# Binder mutations against a Flavobacterium ArsR family regulator

This site on an ArsR family transcriptional regulator, from an unclassified Flavobacterium, posed a problem of mixed chemistry: covering leucines, isoleucines and valines while accommodating the lysines and arginines among them. The starting design was a helical minibinder of 64 residues. All structures were modelled, so every effect on binding is a prediction, not a measurement.

Target sequence: MLETLITSKTRIRILVKFFINAANNGHLRGLAEELNESTNAIRKELNNLSEAGYLEKEAIQNRISYKANIKHPLFTTLQKIVYQHLGLDAIVEMILDRMGVVNSIMIIGDYANGNDSGTIAVVVVGEALNAEYIDQLAGKIENVIHRKVQFIITQEYSGKGLVIYESDGTGRDLSVTGQKAQKIKVKTD

Starting binder: MSIIDLLFKLKDVKKKLKSKDEKKREKAKEILRELLKKMANNKFREYIPGEQIFLLKLYIVEEI

Structure prediction before any mutation:
Amino acid sequence: MLETLITSKTRIRILVKFFINAANNGHLRGLAEELNESTNAIRKELNNLSEAGYLEKEAIQNRISYKANIKHPLFTTLQKIVYQHLGLDAIVEMILDRMGVVNSIMIIGDYANGNDSGTIAVVVVGEALNAEYIDQLAGKIENVIHRKVQFIITQEYSGKGLVIYESDGTGRDLSVTGQKAQKIKVKTD
Amino acid sequence: MSIIDLLFKLKDVKKKLKSKDEKKREKAKEILRELLKKMANNKFREYIPGEQIFLLKLYIVEEI
């Protein structure tokens, strides 16, 4: 789909890198290595996107670091296009549909603050939630990631945490900063 | 294979998981296992938002 609008594979990969998470940054050599592209191809696209205002650049020590320009009028639109191109929106919707009527999902406790205590506490706020399915998910993911996962099913939760889904599709504390509590579907201004 | 390269394969992987050809399904699952392995790196959050990481992990464990 996106390939019919943007014919450069290098440009698409750079757009994904920077717009899937606005906190992402990169420099020429690192991007060329990560994306398995020549430095000439990456440089051309970084220059084009920067000149058009989609990327910002900052000189840090001996390098130029690039990141998405969140103030660009098309920033939110490009994020949506990137998510849809990767199929991430459909994946989220499928899991949520299997859980029931999900209003929000939050990671709470030490893991939400970036500390890996070995336990991941997840609050699922909603109605008609499928407790058997959610319990089976917990068992499967524990066996794969070797961490205890505790799902807490409730109709309401007002505590602190990392919001990983919210039914109204708005960002929260980090959607514009891009580091922790961002919505997968929508990044607001 | 980079994390971004694996993400680009997700649509194709999702399609192959529904294939009647067992070899295609197993190849798709191998790609998901590689992605899950790379997602264990705490630096993965620097590239993909935390909410997408956890939900993507749930999807992967469901499919493999």

Each variant was built on, and compared with, the best design so far. Mutations were discarded unless noted.

## F8D and L36Q

Predicted binding, given F8D and L36Q, dropped sharply, and no reliable pose emerged. Phe8, in the binder's first helix, had nestled among target Ile12, Arg13, Val16, His85 and Leu86, while Leu36, in the second, touched target Val144. Polar replacements probably suited these largely nonpolar surfaces poorly.

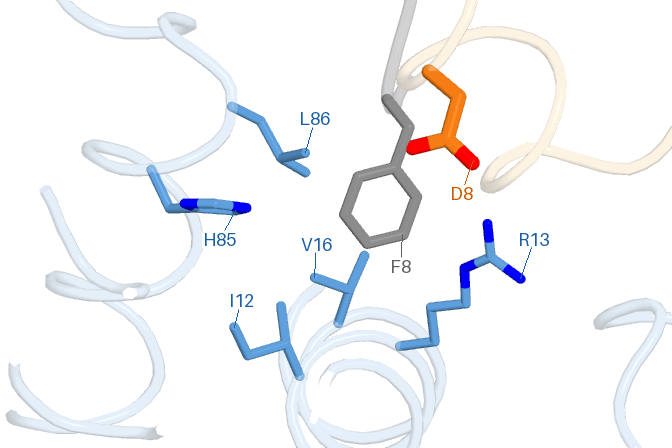
F8D beside target Ile12, Arg13, Val16, His85 and Leu86, with the old side chain gray, the new one orange and target residues blue. The close-ups each come from a single predicted structure, whose polar contacts are dashed; a bond that most other predictions lack is treated as absent in the text.

## G50R and L55A

Together, G50R and L55A greatly boosted predicted binding. In the binder's fourth helix, Gly50 had made no steady contact, whereas Arg50 lay against target strand residues Leu162 and Ile164. Leu55 had touched target Val92 and Ile164; Ala55 touched Val92 and Ile95. Binder Glu51 also gained a backbone-to-backbone hydrogen bond with Ile164, so the smaller side chain may have let the helix settle against the strand. Both mutations were kept.

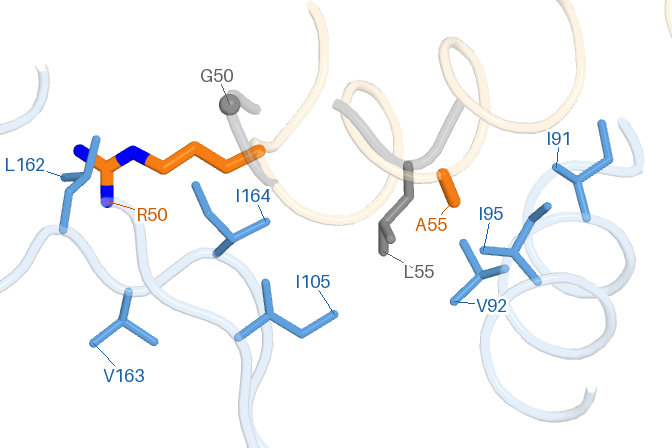
G50R and L55A near target Val92, Ile95, Leu162 and Ile164.

## I48P and R50S

In the model, I48P with R50S appeared to leave the binder much worse at binding, with no dependable pose. Binder loop residue Ile48 had touched target Ile20. Proline may have distorted that loop, and serine was probably too short to cover the strand as Arg50 had.

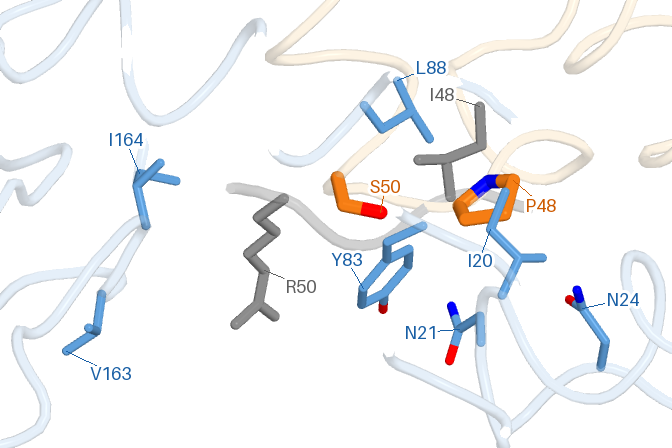
I48P and R50S laid onto the earlier pose, near target Ile20 and Ile164.

## L7I, Q52L, L58F and Y59L

It seemed that L7I, Q52L, L58F and Y59L left predicted affinity far lower, and the pose became uncertain. Binder Leu7 had met target Leu86; Gln52, target Tyr83 and Leu88; Leu58, target Ile95, Leu137 and Ile141; and Tyr59, target Ile91 and Met94. All the replacements were hydrophobic, suggesting that shape mattered beyond greasiness.

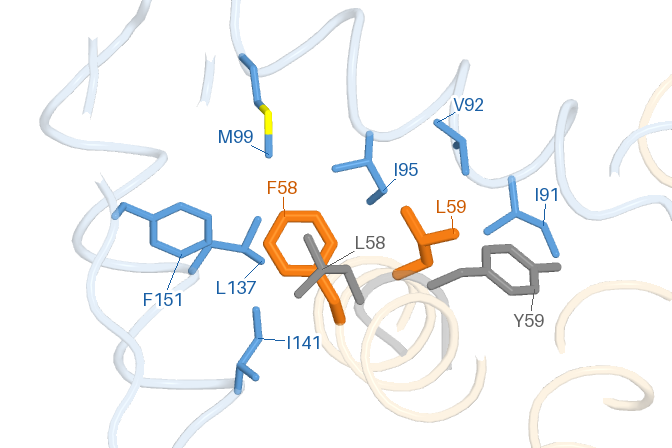
L58F and Y59L near target Ile91, Ile95, Leu137 and Ile141.

## F8W, I48R and L56E

With F8W, I48R and L56E, computed binding fell steeply and no convincing pose remained. Tryptophan may have overfilled the space around binder Phe8. The other mutations put charges where hydrophobic residues had met target Ile20 and grazed target Leu88 and Ile91.

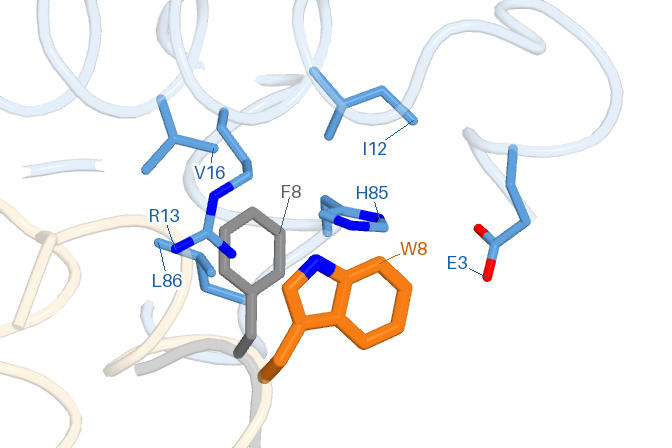
F8W laid onto the earlier pose, among target Ile12, Arg13, Val16, His85 and Leu86.

## L10V, K11R, E51Q and I64L

L10V, K11R, E51Q and I64L did not appreciably alter predicted binding. Binder Val10 lost leucine's packing against target Leu88, and Arg11 exchanged lysine's hydrogen bond to the target Gln84 backbone for bonds to His85. Gln51 preserved the backbone bond to target Ile164, and Leu64 still touched target Val144. These conservative changes may have roughly balanced out.

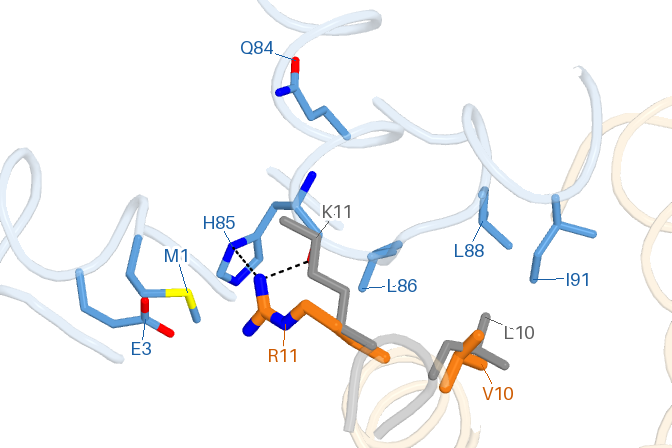
L10V and K11R near target Gln84, His85, Leu86 and Leu88.

## M39L, E46G, E51I and K57I

In the model, M39L, E46G, E51I and K57I left the binder better at binding. Binder Ile51 retained glutamate's backbone bond and contacts with target Val92 and Tyr165, and added packing against Ile164. Ile57 grazed target Ile145, where lysine had made no steady contact. Position 39 stayed off the interface, and Gly46 kept the backbone bond to target Asn21. Removing charge beside nonpolar surface plausibly helped, though no mutation was tested alone. All were carried forward.

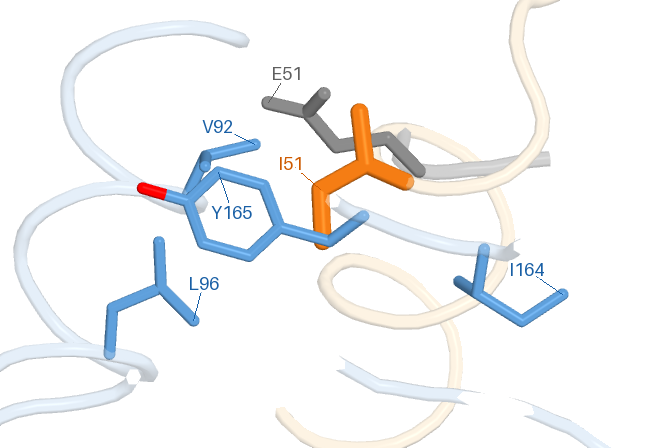
E51I beside target Val92, Ile164 and Tyr165.

## K14Y, N41T and Y47Q

K14Y, N41T and Y47Q seemed to leave computed affinity much lower. Binder Tyr14 lost lysine's light touch on target Gly87, Ala90 and Ile91, while Thr41 newly brushed target Tyr111 and Leu162. Tyr47 had packed against target Asn24 and bonded to it through the backbone; Gln47 merely skimmed that region. Binder Arg50 and Ile51 also lost strand contacts, leaving the cause unresolved.

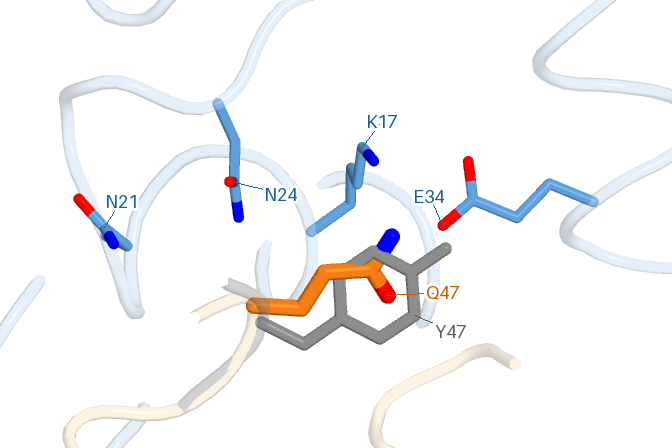
Y47Q near target Lys17, Asn21, Asn24 and Glu34.

## R50L and Q52V

Modelled binding, given R50L and Q52V, dropped heavily, without a trustworthy pose. Binder Arg50 had hydrogen-bonded to the target Val163 backbone, and Gln52 to target Asp89. Neither new side chain could form such bonds, though that alone need not explain the drop.

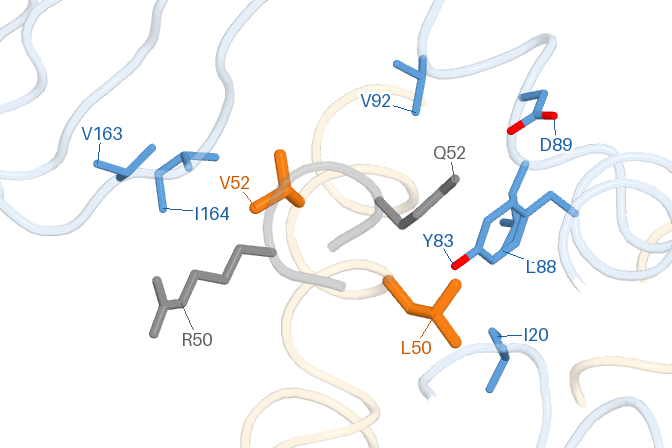
R50L and Q52V laid onto the earlier pose, near target Leu88, Asp89, Val163 and Ile164.

## D5P, F8L, I51F and F54L

D5P, F8L, I51F and F54L reduced predicted binding and shifted the pose. Binder Pro5 lost aspartate's salt bridge to target Arg13, and Leu8 retained only Arg13 and Leu86 as partners. Phe51 reached target Leu96 and Ile105 but lost the backbone bond. Phe54 had filled a pocket of target Met99, Ile105, Val122, Phe151 and Ile164; Leu54 only brushed Ile164. The smaller side chains probably underfilled both aromatic sites.

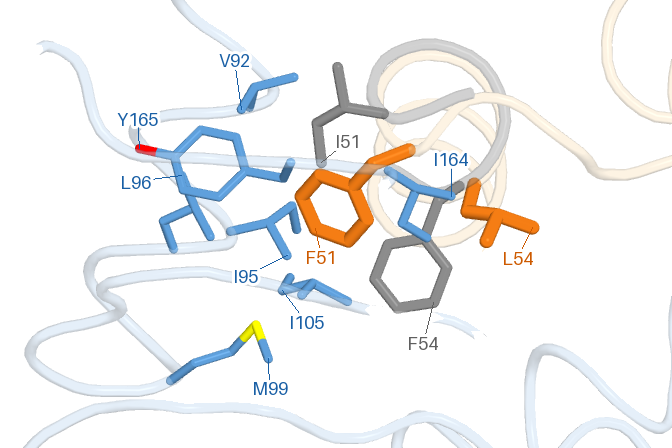
I51F and F54L near target Leu96, Met99, Ile105 and Ile164.

## S2R and F8W

In the model, S2R and F8W left the binder far worse at binding. The pose moved, and binder Trp8 gave up phenylalanine's pocket, only grazing target Gln84. Arg2 lost serine's faint contact with target Glu34. The indole ring again looked too bulky, although it was never tested alone.

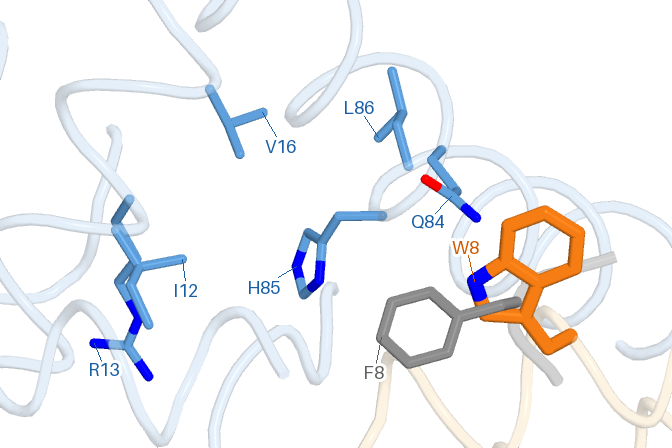
F8W with target Ile12, Arg13, Val16, Gln84, His85 and Leu86.

## Y47Q, Q52V and L58D

It appeared that Y47Q, Q52V and L58D left predicted affinity higher. Binder Asp58 kept leucine's contacts with target Ile95 and Leu137, lost Ile141, and added salt bridges to Arg98 and Lys140 and a hydrogen bond to Tyr133. A carboxylate plausibly suited this meeting of nonpolar and basic surface. Gln47 kept the backbone bond to target Asn24 and gained a hydrogen bond to Lys17. Val52 lost the bond to target Asp89 but packed against Tyr83 and Leu88.

All were kept. Y47Q and Q52V had both appeared in poorer variants, so their companions or the background evidently mattered.

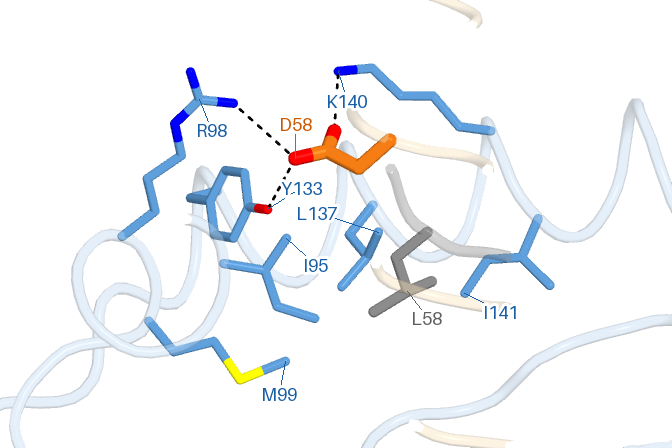
L58D among target Ile95, Arg98, Tyr133, Leu137 and Lys140.

## I3L and N42G

Computed binding declined with I3L and N42G. Neither binder position had held a steady contact, and afterwards Leu3 only skimmed target Asn24 and Glu34. Binder Phe8 lost target Ile12 and Arg13, hinting at an indirect disturbance of the first helix.

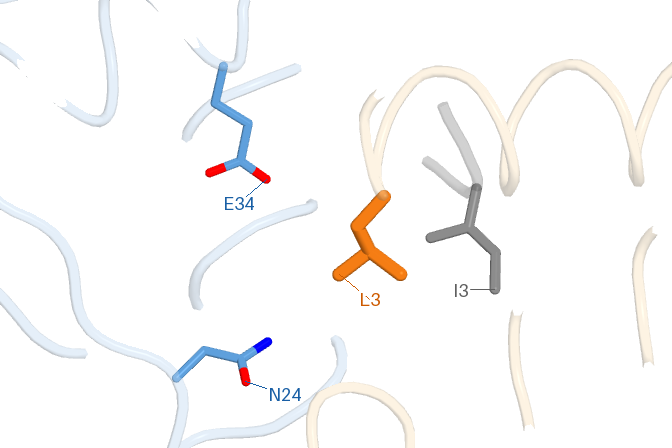
I3L near target Asn24 and Glu34.

## L7A, R50H, A55P and L56P

L7A, R50H, A55P and L56P severely reduced predicted binding and left no credible pose. Adjacent prolines probably broke the binder's fourth helix, where Ala55 had met target Ile91, Val92 and Ile95, and Leu56 had met Ile91. Ala7 and His50 also offered less reach toward target Leu86 and the strands, respectively.

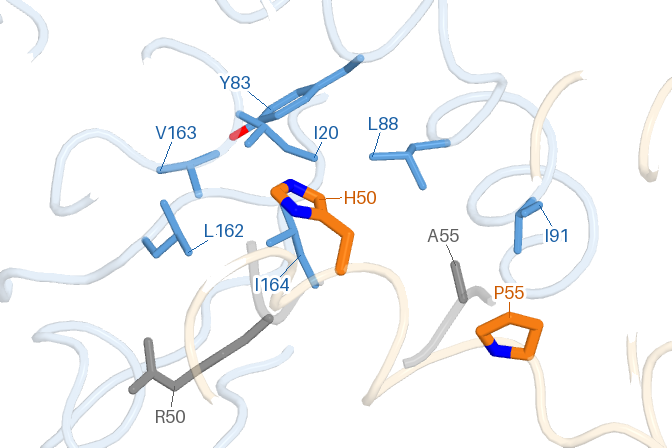
R50H and A55P near target Ile91, Leu162 and Ile164.

## K14Y and N42G

In the model, K14Y with N42G left the binder much worse at binding. Binder Tyr14 packed against target Gly87 and Ile91, which lysine had only grazed, and position 42 remained out of contact. However, binder Ile4, Leu7 and Phe8 lost target Val16, Leu86 and Ile12, respectively. The ring may have unsettled the first helix, or glycine may have loosened the fold.

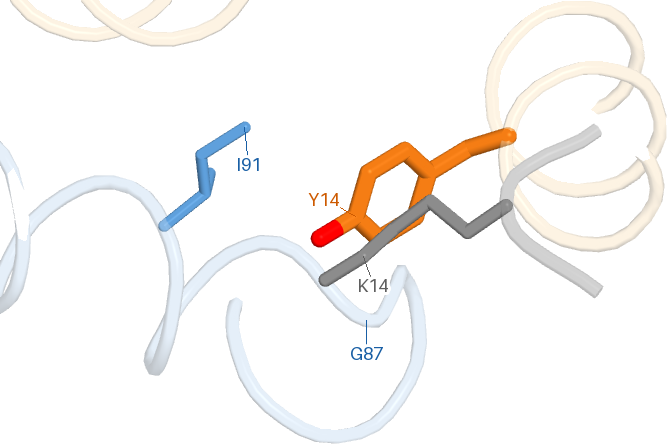
K14Y near target Gly87 and Ile91, with the old binder laid onto the new pose.

## R50I and I51L

R50I and I51L seemed to leave predicted affinity about where it was. Binder Ile50 kept arginine's contacts with target Ile107, Tyr111 and Ile164, trading Leu162 for Ile120. Leu51 kept target Tyr165 and traded Ile164 for Val92. Nonpolar packing apparently sufficed at position 50 in this background, leaving the earlier result with R50L unexplained.

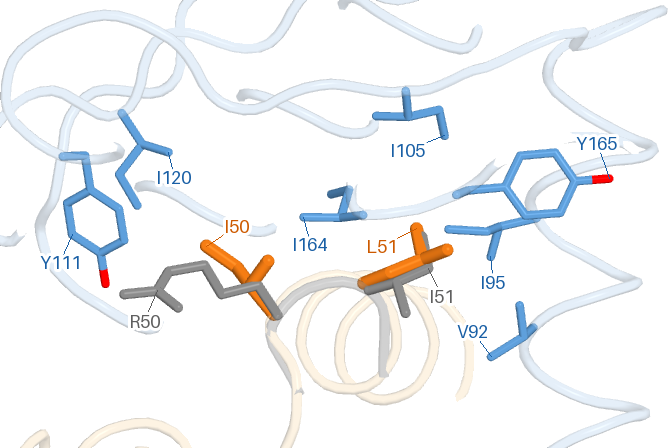
R50I and I51L near target Val92, Tyr111, Ile120, Ile164 and Tyr165.

## D58Y and V61I

Predicted binding, given D58Y and V61I, fell sharply. Binder Tyr58 packed against target Ile95, Leu137 and Ile141 but forfeited aspartate's salt bridges and hydrogen bond. Ile61 extended valine's contact with target Lys140 to Ile141 and Val144. The extra packing apparently could not replace the polar network.

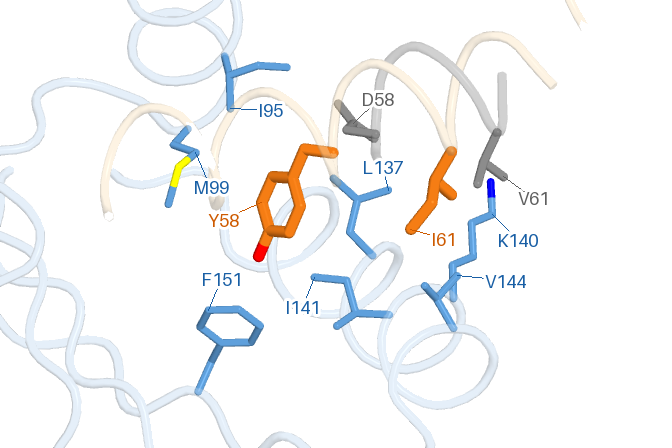
D58Y and V61I near target Ile95, Leu137, Lys140, Ile141 and Val144.

## What this target wants from a binder

The best design overall combined M39L, E46G, Y47Q, G50R, E51I, Q52V, L55A, K57I and L58D. It had a confidently modelled interface and was predicted to bind far better than the start.

Final binder: MSIIDLLFKLKDVKKKLKSKDEKKREKAKEILRELLKKLANNKFRGQIPRIVIFALIDYIVEEI

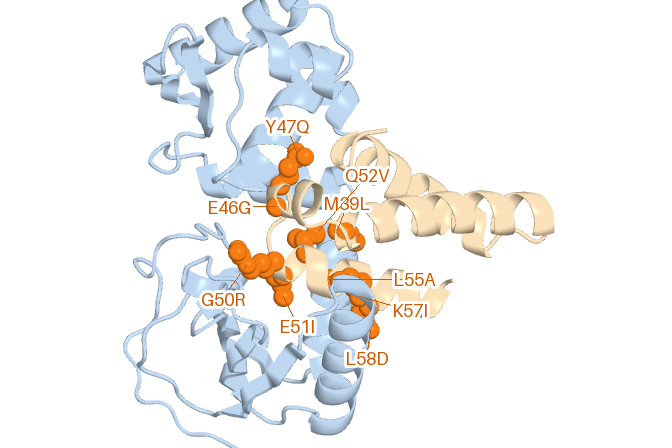
The final complex, with the target pale blue, the binder pale orange and side chains that differ from the start as orange spheres.

Because mutations came in groups, single-position preferences remained inferences. In the binder's first helix, the predictions favored Phe8 in the pocket around target Val16 and Leu86, with Asp5 pairing with target Arg13. In the fourth helix, they favored arginine or isoleucine at 50 and an aliphatic residue at 51 against the target strands, phenylalanine at 54 near target Val122, and a small residue at 55 against target Val92 and Ile95. Nonpolar Val52 and Ile57 extended this face, while acidic Asp58 and Glu62 complemented the basic patch of target Arg98 and Lys140.

The predictions disfavored variants that resized Phe8, shrank Phe54, placed aromatics at 14 or 58, put glycine at 42, or introduced prolines in or just before the contacting helices.